# Redesigning a helical minibinder against a bacterial dihydrofolate reductase

The target is dihydrofolate reductase from a member of the Sphingobacteriaceae, and the sequence used here may be only one domain of it. This enzyme makes tetrahydrofolate, which cells need to build DNA precursors.

Target sequence: MNDGNSSSPLGAEELNDRTEKPLQGLGLSIAVAVGENFAIGKNNQLLWHMPADLKFFKQTTSGHTVVMGRKTFDSVGRPLPNRRNIVITRDPSLKINGVEVVNSLDEALEITQAEEKPVFIVGGAEIYRQALPKTTTLYLTTIHQNFDADTFFPEIDRNEWKVISIEAHKANEKNKYDYTFEVLERI

The binder is a minibinder of 69 residues.

Starting binder sequence: MKLPEGTFEKYAGNPPALFIFILHFLFMYTDEVSFEFIEELKKLLNAGDYDKLEERVNEYLKEYEEENQ

The predicted pose of the binder on its target:
Amino acid sequence: MNDGNSSSPLGAEELNDRTEKPLQGLGLSIAVAVGENFAIGKNNQLLWHMPADLKFFKQTTSGHTVVMGRKTFDSVGRPLPNRRNIVITRDPSLKINGVEVVNSLDEALEITQAEEKPVFIVGGAEIYRQALPKTTTLYLTTIHQNFDADTFFPEIDRNEWKVISIEAHKANEKNKYDYTFEVLERI
Amino acid sequence: MKLPEGTFEKYAGNPPALFIFILHFLFMYTDEVSFEFIEELKKLLNAGDYDKLEERVNEYLKEYEEENQ
């Protein structure tokens, strides 16, 4: 779990608003980094420092809208620069300078439905779980290590996804583990 | 720009998680961070010098913000 997503220190909050809106899934993307065991966090904290993944995340999401749960926002502490920031929380009194606050994923999708660029879901676990069925493109970083975690990205059925791009990299001086970037599109 | 208020309290008792958060924040909100600076911060963390660690990170963030204003 990297900063732009979840990181984690945070998993997603349980949200009660689970309405089905199939058309809102068009153009929806997820950006996520996972361990080999799909780990994304533990105790609402990050599991790794992988600057190559952070760079990939920044390059992928800059200029776009990012949507995250409250715990994920709190893990970074500030709006992500050069992006429209939307935070999902059930707290009706939350006001954050530079951030649009909504009460559900469906509300986030509603206020972004006119956007011509993909909207990115960037965590945490509950928001990923809700978003994945509605997502058409997955920007997936795999950190090739099993991590002790209490928070995980949902299992994906690789038969439902076409690999559009894949870049495998070896660990180096700055990146402790081997890592692979994939872009997957829903078939 | 500074680390979020209360960071060192939030991560009290968990130095590894504190360090990962600090590095994450630096890479997300500034540009590339030198290996030498990361090693300096790691030494401060390992020495338990959390006041100095906070000071050095916030100085770095302030300098970055001033240079990119």
């Amino acid at each position: 779990m990297n900063d732009g997503n979840s990181s984690s220190p945070l998993g997603a909050e349980e949200l009660n608003d689970r309405t089905e809106k199939p058309l809102q899934g068009l153009g929806l993307s997820i950006a996520v980094a996972v361990g080999e065991n799909f780990a994304i966090g533990k105790n609402n904290q990050l599991l790794w420092h992988m600057p190559a993944d952070l760079k990939f995340f920044k390059q992928t999401t800059s200029g776009h809208t990012v949507v995250m749960g409250r715990k994920t926002f709190d893990s970074v502490g500030r709006p992500l620069p050069n992006r429209r920031n939307i935070v999902i929380t059930r707290d009706p009194s939350l006001k954050i300078n530079g951030v649009e606050v909504v009460n559900s994923l469906d509300e986030a999708l509603e206020i972004t439905q006119a956007e011509e660029k993909p909207v990115f879901i960037v965590g945490g676990a509950e928001i990923y779980r809700q978003a994945l069925p509605k997502t058409t493109t997955l920007y997936l970083t795999t950190i090739h290590q099993n991590f002790d975690a209490d928070t995980f990205f949902p299992e994906i059925d690789r038969n439902e996804w076409k690999v559009i791009s894949i870049e495998a990299h070896k660990a180096n001086e700055k990146n402790k583990y081997d890592y692979t970037f994939e872009v997957l599109e829903r078939i | 720009m500074k680390l979020p208020e209360g960071t060192f309290e939030k991560y009290a008792g968990n130095p590894p998680a504190l360090f990962i958060f600090i590095l994450h924040f630096l890479f997300m909100y500034t540009d590339e961070v030198s290996f030498e600076f990361i090693e300096e911060l790691k030494k401060l963390l390992n020495a338990g010098d959390y006041d100095k660690l906070e000071e050095r990170v916030n100085e770095y963030l302030k300098e970055y913000e001033e240079e990119n204003q």

The site on the target has a greasy center and a basic rim. Leu46, Leu47, Trp48, Met50, Pro51 and Leu54 form one nonpolar stretch, with His49 among them; Val76, Leu80 and Pro81 form another. Around them lie the polar Asn44 and Gln45 and the positively charged Lys58, Arg78, Arg83 and Lys174.

The binder meets this surface mainly through its second helix. In the starting model, binder Ile20, Leu23, His24 and Phe27 covered the stretch from Leu46 to Leu54, while Phe25, Met28 and Tyr29 faced the region from Val76 to Pro81. Binder Tyr11 and Asn14 held Gln45 at one edge.

Every structure and every change in binding described here was computed by a model that scores predicted interfaces; none was measured. Each round altered the parent, meaning the best design so far, and a variant became the new parent only if it ranked higher.

## Round 1: F21I/Y29H

Both mutations fell on the binder's second helix. Phe21 made only loose contact with the target's Leu46, Ser75 and Val76. Tyr29 did more, packing against Val76, Arg78, Leu80 and Pro81 while its side chain hydrogen-bonded to the backbone of Arg78.

The pair was predicted to diminish binding, so the starting design remained the parent. The variant's interface was not modelled reliably enough to read new contacts. Both mutations gave up aromatic bulk or surface, which may have cost packing, but their effects cannot be separated.

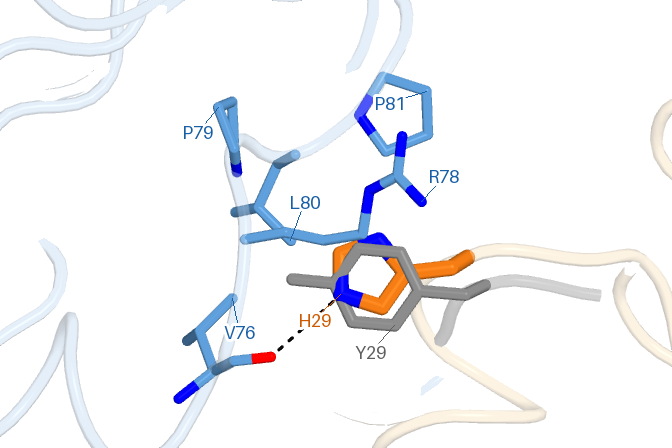
Close-up of Y29H, with the old side chain in gray, the new one in orange and the target's Val76, Arg78, Pro79, Leu80 and Pro81 in blue. Dashes in these pictures mark polar contacts in a single prediction; the text follows the consensus of the predictions, so the two can differ.

## Round 2: Y29F/E32V

Y29F removed only the hydroxyl from Tyr29, the residue that packed on Val76, Arg78, Leu80 and Pro81 and bonded to the Arg78 backbone. E32V replaced a charged loop residue that had no lasting contact with the target.

By the score, the double mutant was inferior to the parent, which stayed in place. Its contacts could not be trusted. Loss of the tyrosine's hydrogen bond is one possible reason, though the loss of charge at position 32 came with it.

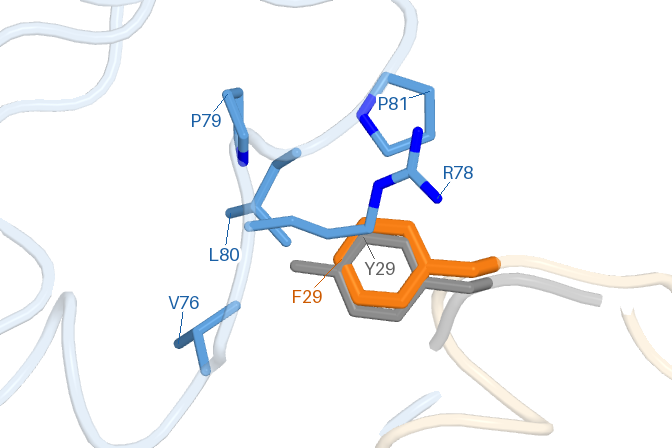
Close-up of Y29F beside the target's Val76, Arg78, Pro79, Leu80 and Pro81.

## Round 3: F21H/L23F

Phe21, with its loose contacts to the target's Leu46, Ser75 and Val76, became histidine. Two residues along the helix, Leu23, which packed on the target's His49, became the larger phenylalanine.

This combination was expected to hurt, and the parent was kept. No dependable interface emerged for the variant. A more polar ring at 21 and extra bulk at 23 could each have disturbed the packing; the round does not say which mattered.

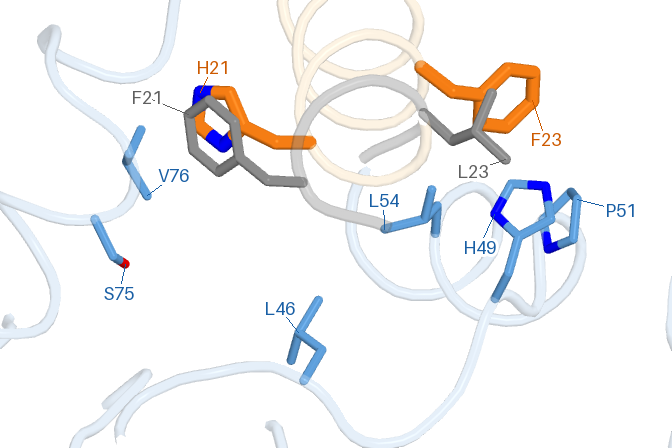
Close-up of F21H and L23F near the target's Leu46, His49, Pro51, Leu54, Ser75 and Val76.

## Round 4: F35D

Phe35 sat on the binder's third helix and had no steady partner on the target. The mutation exchanged this large nonpolar side chain for a small, negatively charged one.

F35D was predicted to boost binding and became the new parent. Asp35 formed a salt bridge with the target's Lys174, although it also lay close to Glu173, which carries the same charge. The attraction to Lys174 probably outweighed that repulsion.

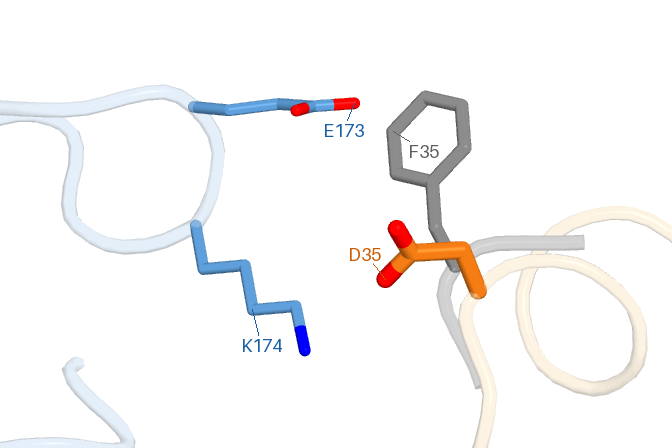
Close-up of F35D with the target's Glu173 and Lys174.

## Round 5: E32W/D35W

This round placed tryptophan at two binder positions. Glu32 still lacked a steady target contact, whereas Asp35 held the salt bridge to Lys174, with Glu173 nearby.

The double mutant was predicted to destabilize the complex by a large margin, and the parent stood. Its interface could not be read with confidence. Replacing two acids with bulky neutral rings removed the charge that suited Lys174, a likely part of the loss, though the two mutations were not tested apart.

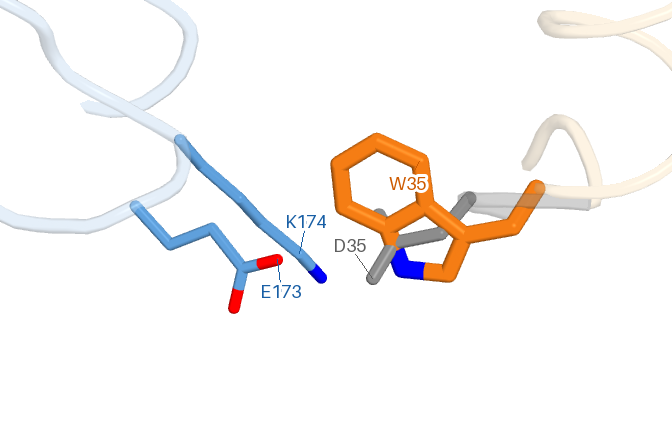
Close-up of D35W with the target's Glu173 and Lys174.

## Round 6: M1P/F21I

Met1, at the start of the binder, packed on the target's Arg78. Phe21 now packed on Val76. The mutations made them proline and isoleucine.

Affinity was expected to be greatly reduced, so neither mutation was carried forward. The model gave no trustworthy picture of the new contacts. Both replacements were smaller than the originals, so lost packing is plausible, but the blame cannot be divided.

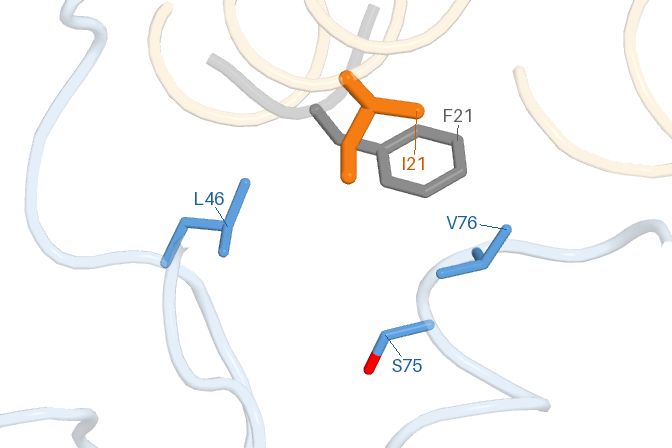
Close-up of F21I near the target's Leu46, Ser75 and Val76.

## Round 7: F27V

Phe27 lay in the middle of the interface, packing on the target's His49, Pro51 and Leu54, while its backbone hydrogen-bonded to Lys58. Valine was tried there alone.

The mutation was predicted to diminish binding, and the parent was retained. Val27 kept the contact with Leu54 and the backbone bond to Lys58 but lost His49 and Pro51. Since nothing else changed, the smaller side chain most likely left part of this surface uncovered.

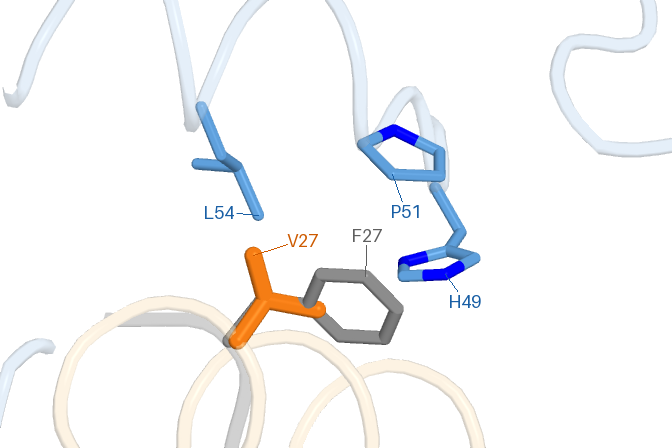
Close-up of F27V with the target's His49, Pro51 and Leu54.

## Round 8: E32R

Glu32 in the binder's loop had no steady contact with the target. This single mutation reversed its charge.

The score barely moved, and the parent was kept. Arg32 found no lasting partner either, which fits a side chain that contributed little in this model.

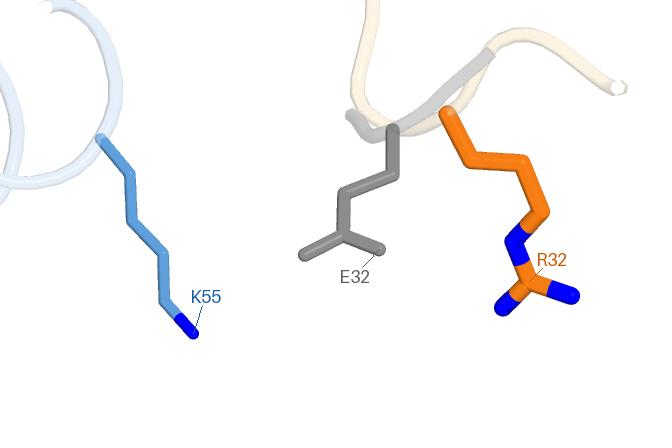
Close-up of E32R near the target's Lys55.

## Round 9: F25P/F27A

Two phenylalanines of the second helix were replaced. Phe25 packed on the target's Arg78; Phe27 covered His49, Pro51 and Leu54 and held Lys58 through its backbone.

The pair was predicted to destabilize the complex severely, leaving the parent unchanged. No contacts could be assigned reliably. Proline within a helix tends to disrupt it, and alanine removes nearly all of the phenylalanine's bulk, so either change could have been damaging.

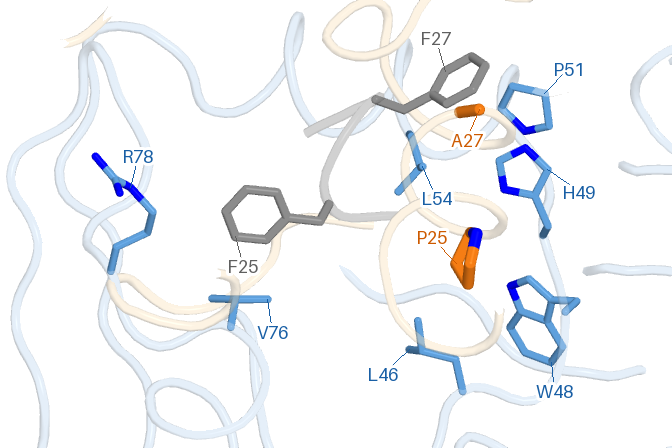
Close-up of F25P and F27A, with the variant laid onto the earlier design's pose, near the target's Leu46, Trp48, His49, Pro51, Leu54, Val76 and Arg78.

## Round 10: F27Y/Y29P

F27Y added a hydroxyl to the ring that packed on the target's His49, Pro51 and Leu54. Y29P replaced the tyrosine that packed on Val76, Arg78, Leu80 and Pro81 and bonded to the Arg78 backbone.

The variant ranked as inferior, and the parent remained. Its predicted contacts were too uncertain to interpret. Proline's poor fit within a helix is a plausible cause, but F27Y may also have contributed.

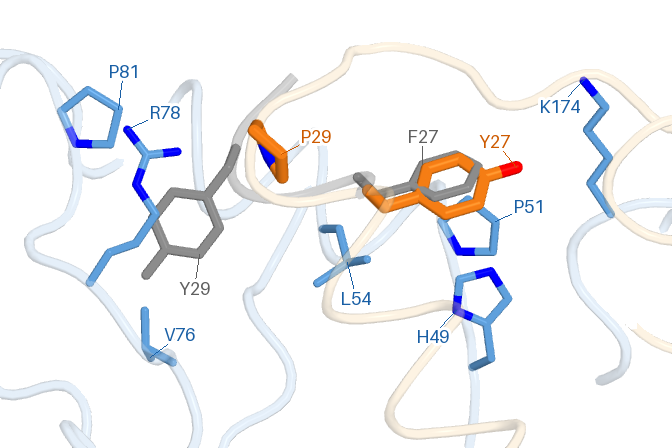
Close-up of F27Y and Y29P near the target's His49, Pro51, Leu54, Val76, Arg78, Pro81 and Lys174.

## Round 11: A17G/Y29F

Ala17, early in the second helix, made slight contact with the target's Gln45. Tyr29 still had its packing on Val76, Arg78, Leu80 and Pro81 and its bond to the Arg78 backbone. The mutations were to glycine and phenylalanine.

Together they were expected to enhance affinity, and both entered the new parent. Gly17 no longer touched the target steadily. Phe29 kept all four packing contacts but lost the hydrogen bond, so the ring's packing may matter more than the hydroxyl. Y29F had also appeared in round 2, which went the other way with a different partner and an older parent; the gain therefore cannot be credited to it alone.

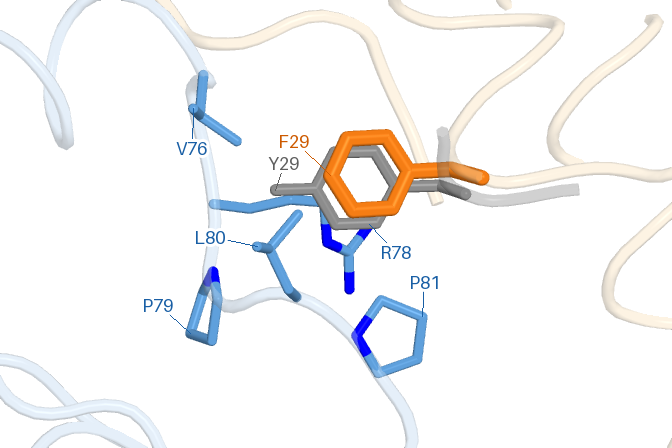
Close-up of Y29F beside the target's Val76, Arg78, Pro79, Leu80 and Pro81.

## Round 12: P16E

Pro16, near the start of the second helix, had no steady contact with the target. Glutamate took its place.

Predicted binding was essentially unchanged, and the parent was kept. Glu16 made no lasting contact either, consistent with a position outside the working interface.

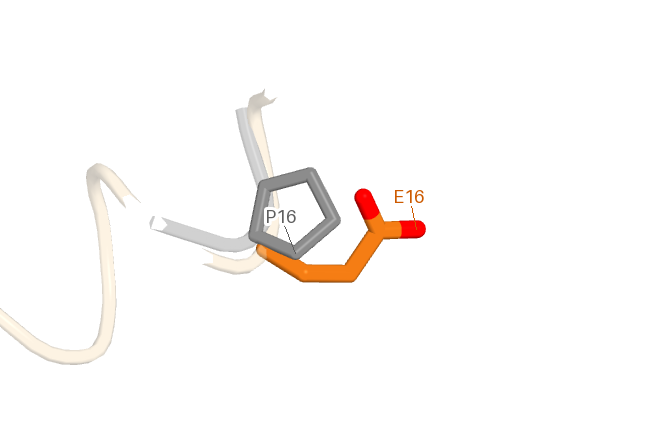
Close-up of P16E, with no target residue near enough to be drawn.

## Round 13: K10E/N14E

These mutations put two acids at the binder's Gln45-facing edge. Lys10 loosely touched the target's Asn44, Gln45 and Ser75, and Asn14 hydrogen-bonded to Gln45.

The change was expected to hurt, so the parent held. Glu14 preserved the bond to Gln45, while Glu10 kept only a faint contact with that residue. Weaker contact at position 10 may have played a part, though these small differences do not fully explain the result.

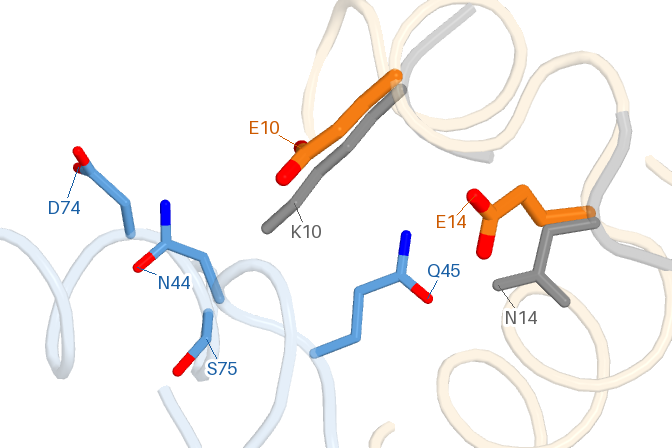
Close-up of K10E and N14E near the target's Asn44, Gln45, Asp74 and Ser75.

## Round 14: F27Y/K10H

Phe27 in the current parent packed on the target's His49 and Pro51, with its backbone bonded to Lys58. It became tyrosine, while Lys10, loosely placed against Asn44, Gln45 and Ser75, became histidine.

The pair was predicted to diminish binding and was not adopted. Tyr27 kept its predecessor's contacts and added Leu54; His10 retained only a light touch on Gln45. The contacts at 27 do not account for the loss, but a polar hydroxyl may have been unwelcome near this nonpolar surface.

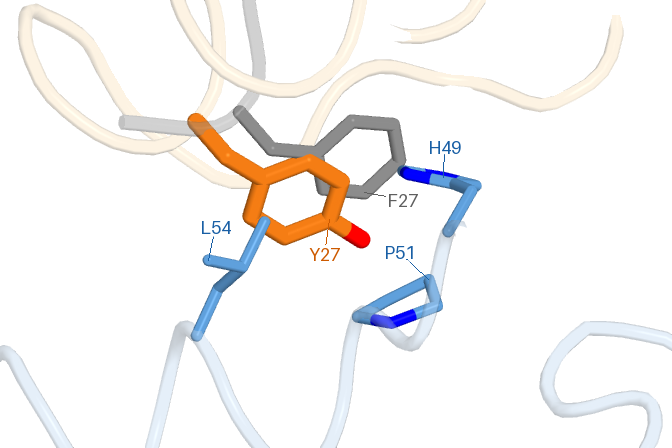
Close-up of F27Y with the target's His49, Pro51 and Leu54.

## Round 15: H24I

His24 packed on the target's Leu46 and Leu54. Isoleucine replaced its polar ring with a nonpolar, branched side chain, and nothing else was altered.

This mutation was predicted to destabilize the complex strongly, and the parent stayed. Ile24 still packed on both leucines. Its neighbors shifted, however: Ile20 lost Leu46, and Phe27 lost His49 and Pro51 while gaining Lys55. The different shape at 24 probably upset the surrounding packing.

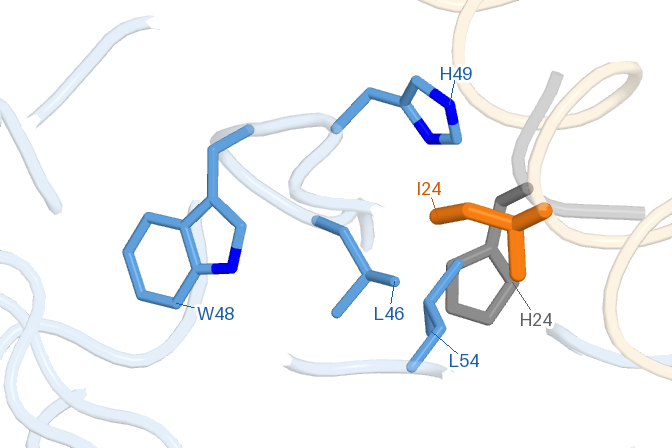
Close-up of H24I near the target's Leu46, Trp48, His49 and Leu54.

## Round 16: L23M/F29W

Leu23 packed on the target's His49, and Phe29 on Val76, Arg78, Leu80 and Pro81. The mutations introduced the more flexible methionine and the larger tryptophan.

By the score the variant was inferior, and the parent was retained. Met23 still met His49. Trp29 kept its packing and added a side-chain bond to the Val76 backbone, while Met28's backbone bonded to Lys58 and Glu65 formed a salt bridge with Arg78. Against these gains, Pro4 lost Gly77 and Phe25 lost Arg78. Tryptophan's extra bulk may have displaced those neighbors.

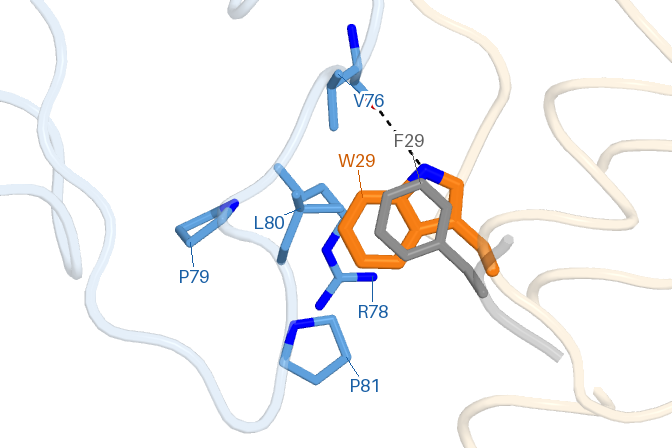
Close-up of F29W beside the target's Val76, Arg78, Pro79, Leu80 and Pro81.

## Round 17: H24N/F29H

His24 packed on the target's Leu46 and Leu54, and Phe29 on Val76, Arg78, Leu80 and Pro81. Both were given polar replacements, asparagine and histidine.

The double mutant was predicted to stabilize the complex and became the parent. Asn24 packed on Leu46, His49 and Leu54, and its side chain hydrogen-bonded to His49 and to the Trp48 backbone. His29 bonded to the Val76 backbone and still packed on Arg78 and Leu80, though not on Pro81. Nearby, Phe25 gained Gly77, and Met28 exchanged Phe57 for Val76. The new polar contacts probably helped, but the two mutations cannot be ranked.

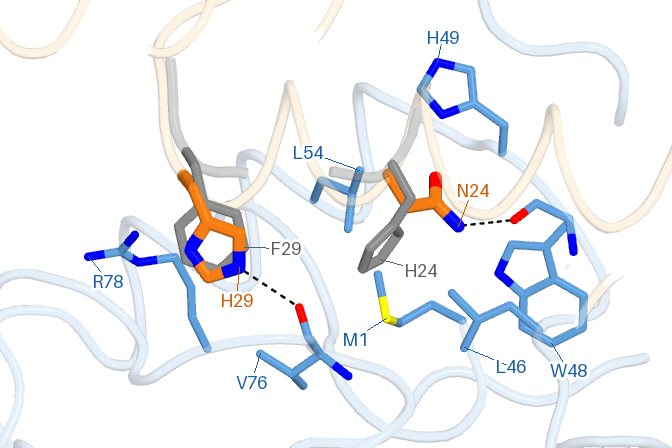
Close-up of H24N and F29H near the target's Met1, Leu46, Trp48, His49, Leu54, Val76 and Arg78.

## Round 18: M28L/F25Y

Met28 packed on the target's Val76 and Leu80, and Phe25 on Gly77 and Arg78. Leucine and tyrosine replaced them.

Predicted binding was about level, so the parent was kept. Tyr25 retained both contacts, and Leu28 added Leu54 and Phe57. Phe27 meanwhile gained Lys55 and Lys58 but lost His49, so gains and losses may have roughly canceled.

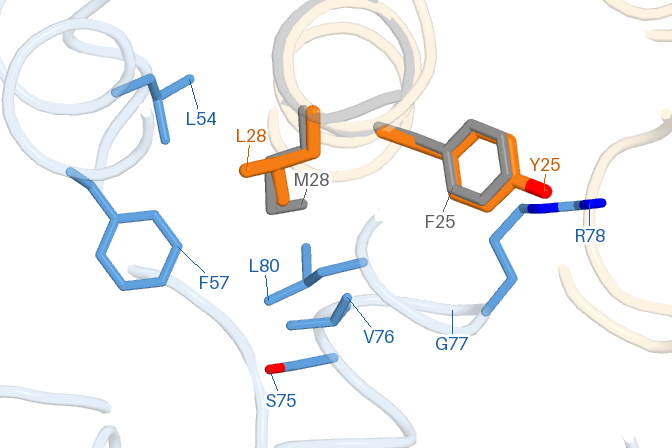
Close-up of M28L and F25Y near the target's Leu54, Phe57, Ser75, Val76, Gly77, Arg78 and Leu80.

## The final design

The best design overall was the parent from round 17. It carried A17G, H24N, Y29H and F35D relative to the start, and was predicted to bind far better.

Final binder sequence: MKLPEGTFEKYAGNPPGLFIFILNFLFMHTDEVSDEFIEELKKLLNAGDYDKLEERVNEYLKEYEEENQ

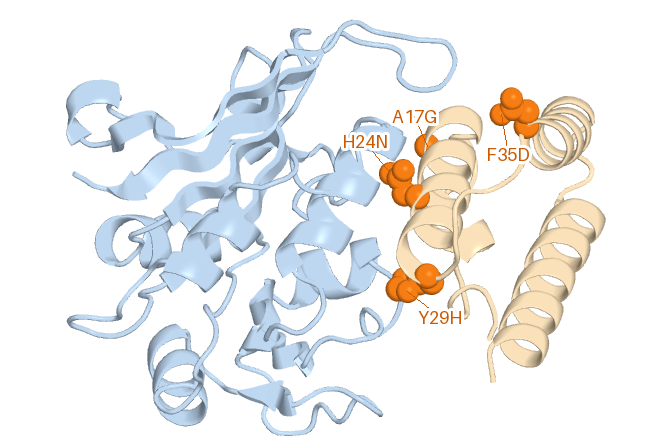
The whole final complex, with the target in pale blue, the binder in pale orange and the side chains that differ from the start shown as orange spheres.

## What this target wants from a binder

The predictions favor a second helix that carries most of the interface. At 27 they favor phenylalanine, whose ring covers the target's His49, Pro51 and Leu54. Valine alone was worse there; alanine and tyrosine also lost ground, but always alongside another mutation.

Position 24 favors a side chain that packs on Leu46 and Leu54 and can also form polar contacts. Asparagine did this in the final model, bonding to His49 and the Trp48 backbone, whereas isoleucine alone was far worse.

Position 29 depends on its surroundings. Phenylalanine and histidine each appeared in both a losing and a winning pair, so packing near Arg78 and Leu80 looks useful, and a polar bond to the Val76 backbone may add to it. Proline and tryptophan appeared only in losing pairs.

Near Lys174, the predictions favor an acid at 35. Aspartate alone helped, and the final model also showed Glu32 bridging to this lysine, although reversing the charge at 32 had made little difference in an earlier parent.

Other preferences are less certain. Replacing Phe21 never helped, but it was never tested alone. Phenylalanine or tyrosine at 25 seems acceptable, as does methionine or leucine at 28. The predictions advise against proline inside the second helix, lost bulk at 27, and bulky neutral side chains in place of the acids facing Lys174.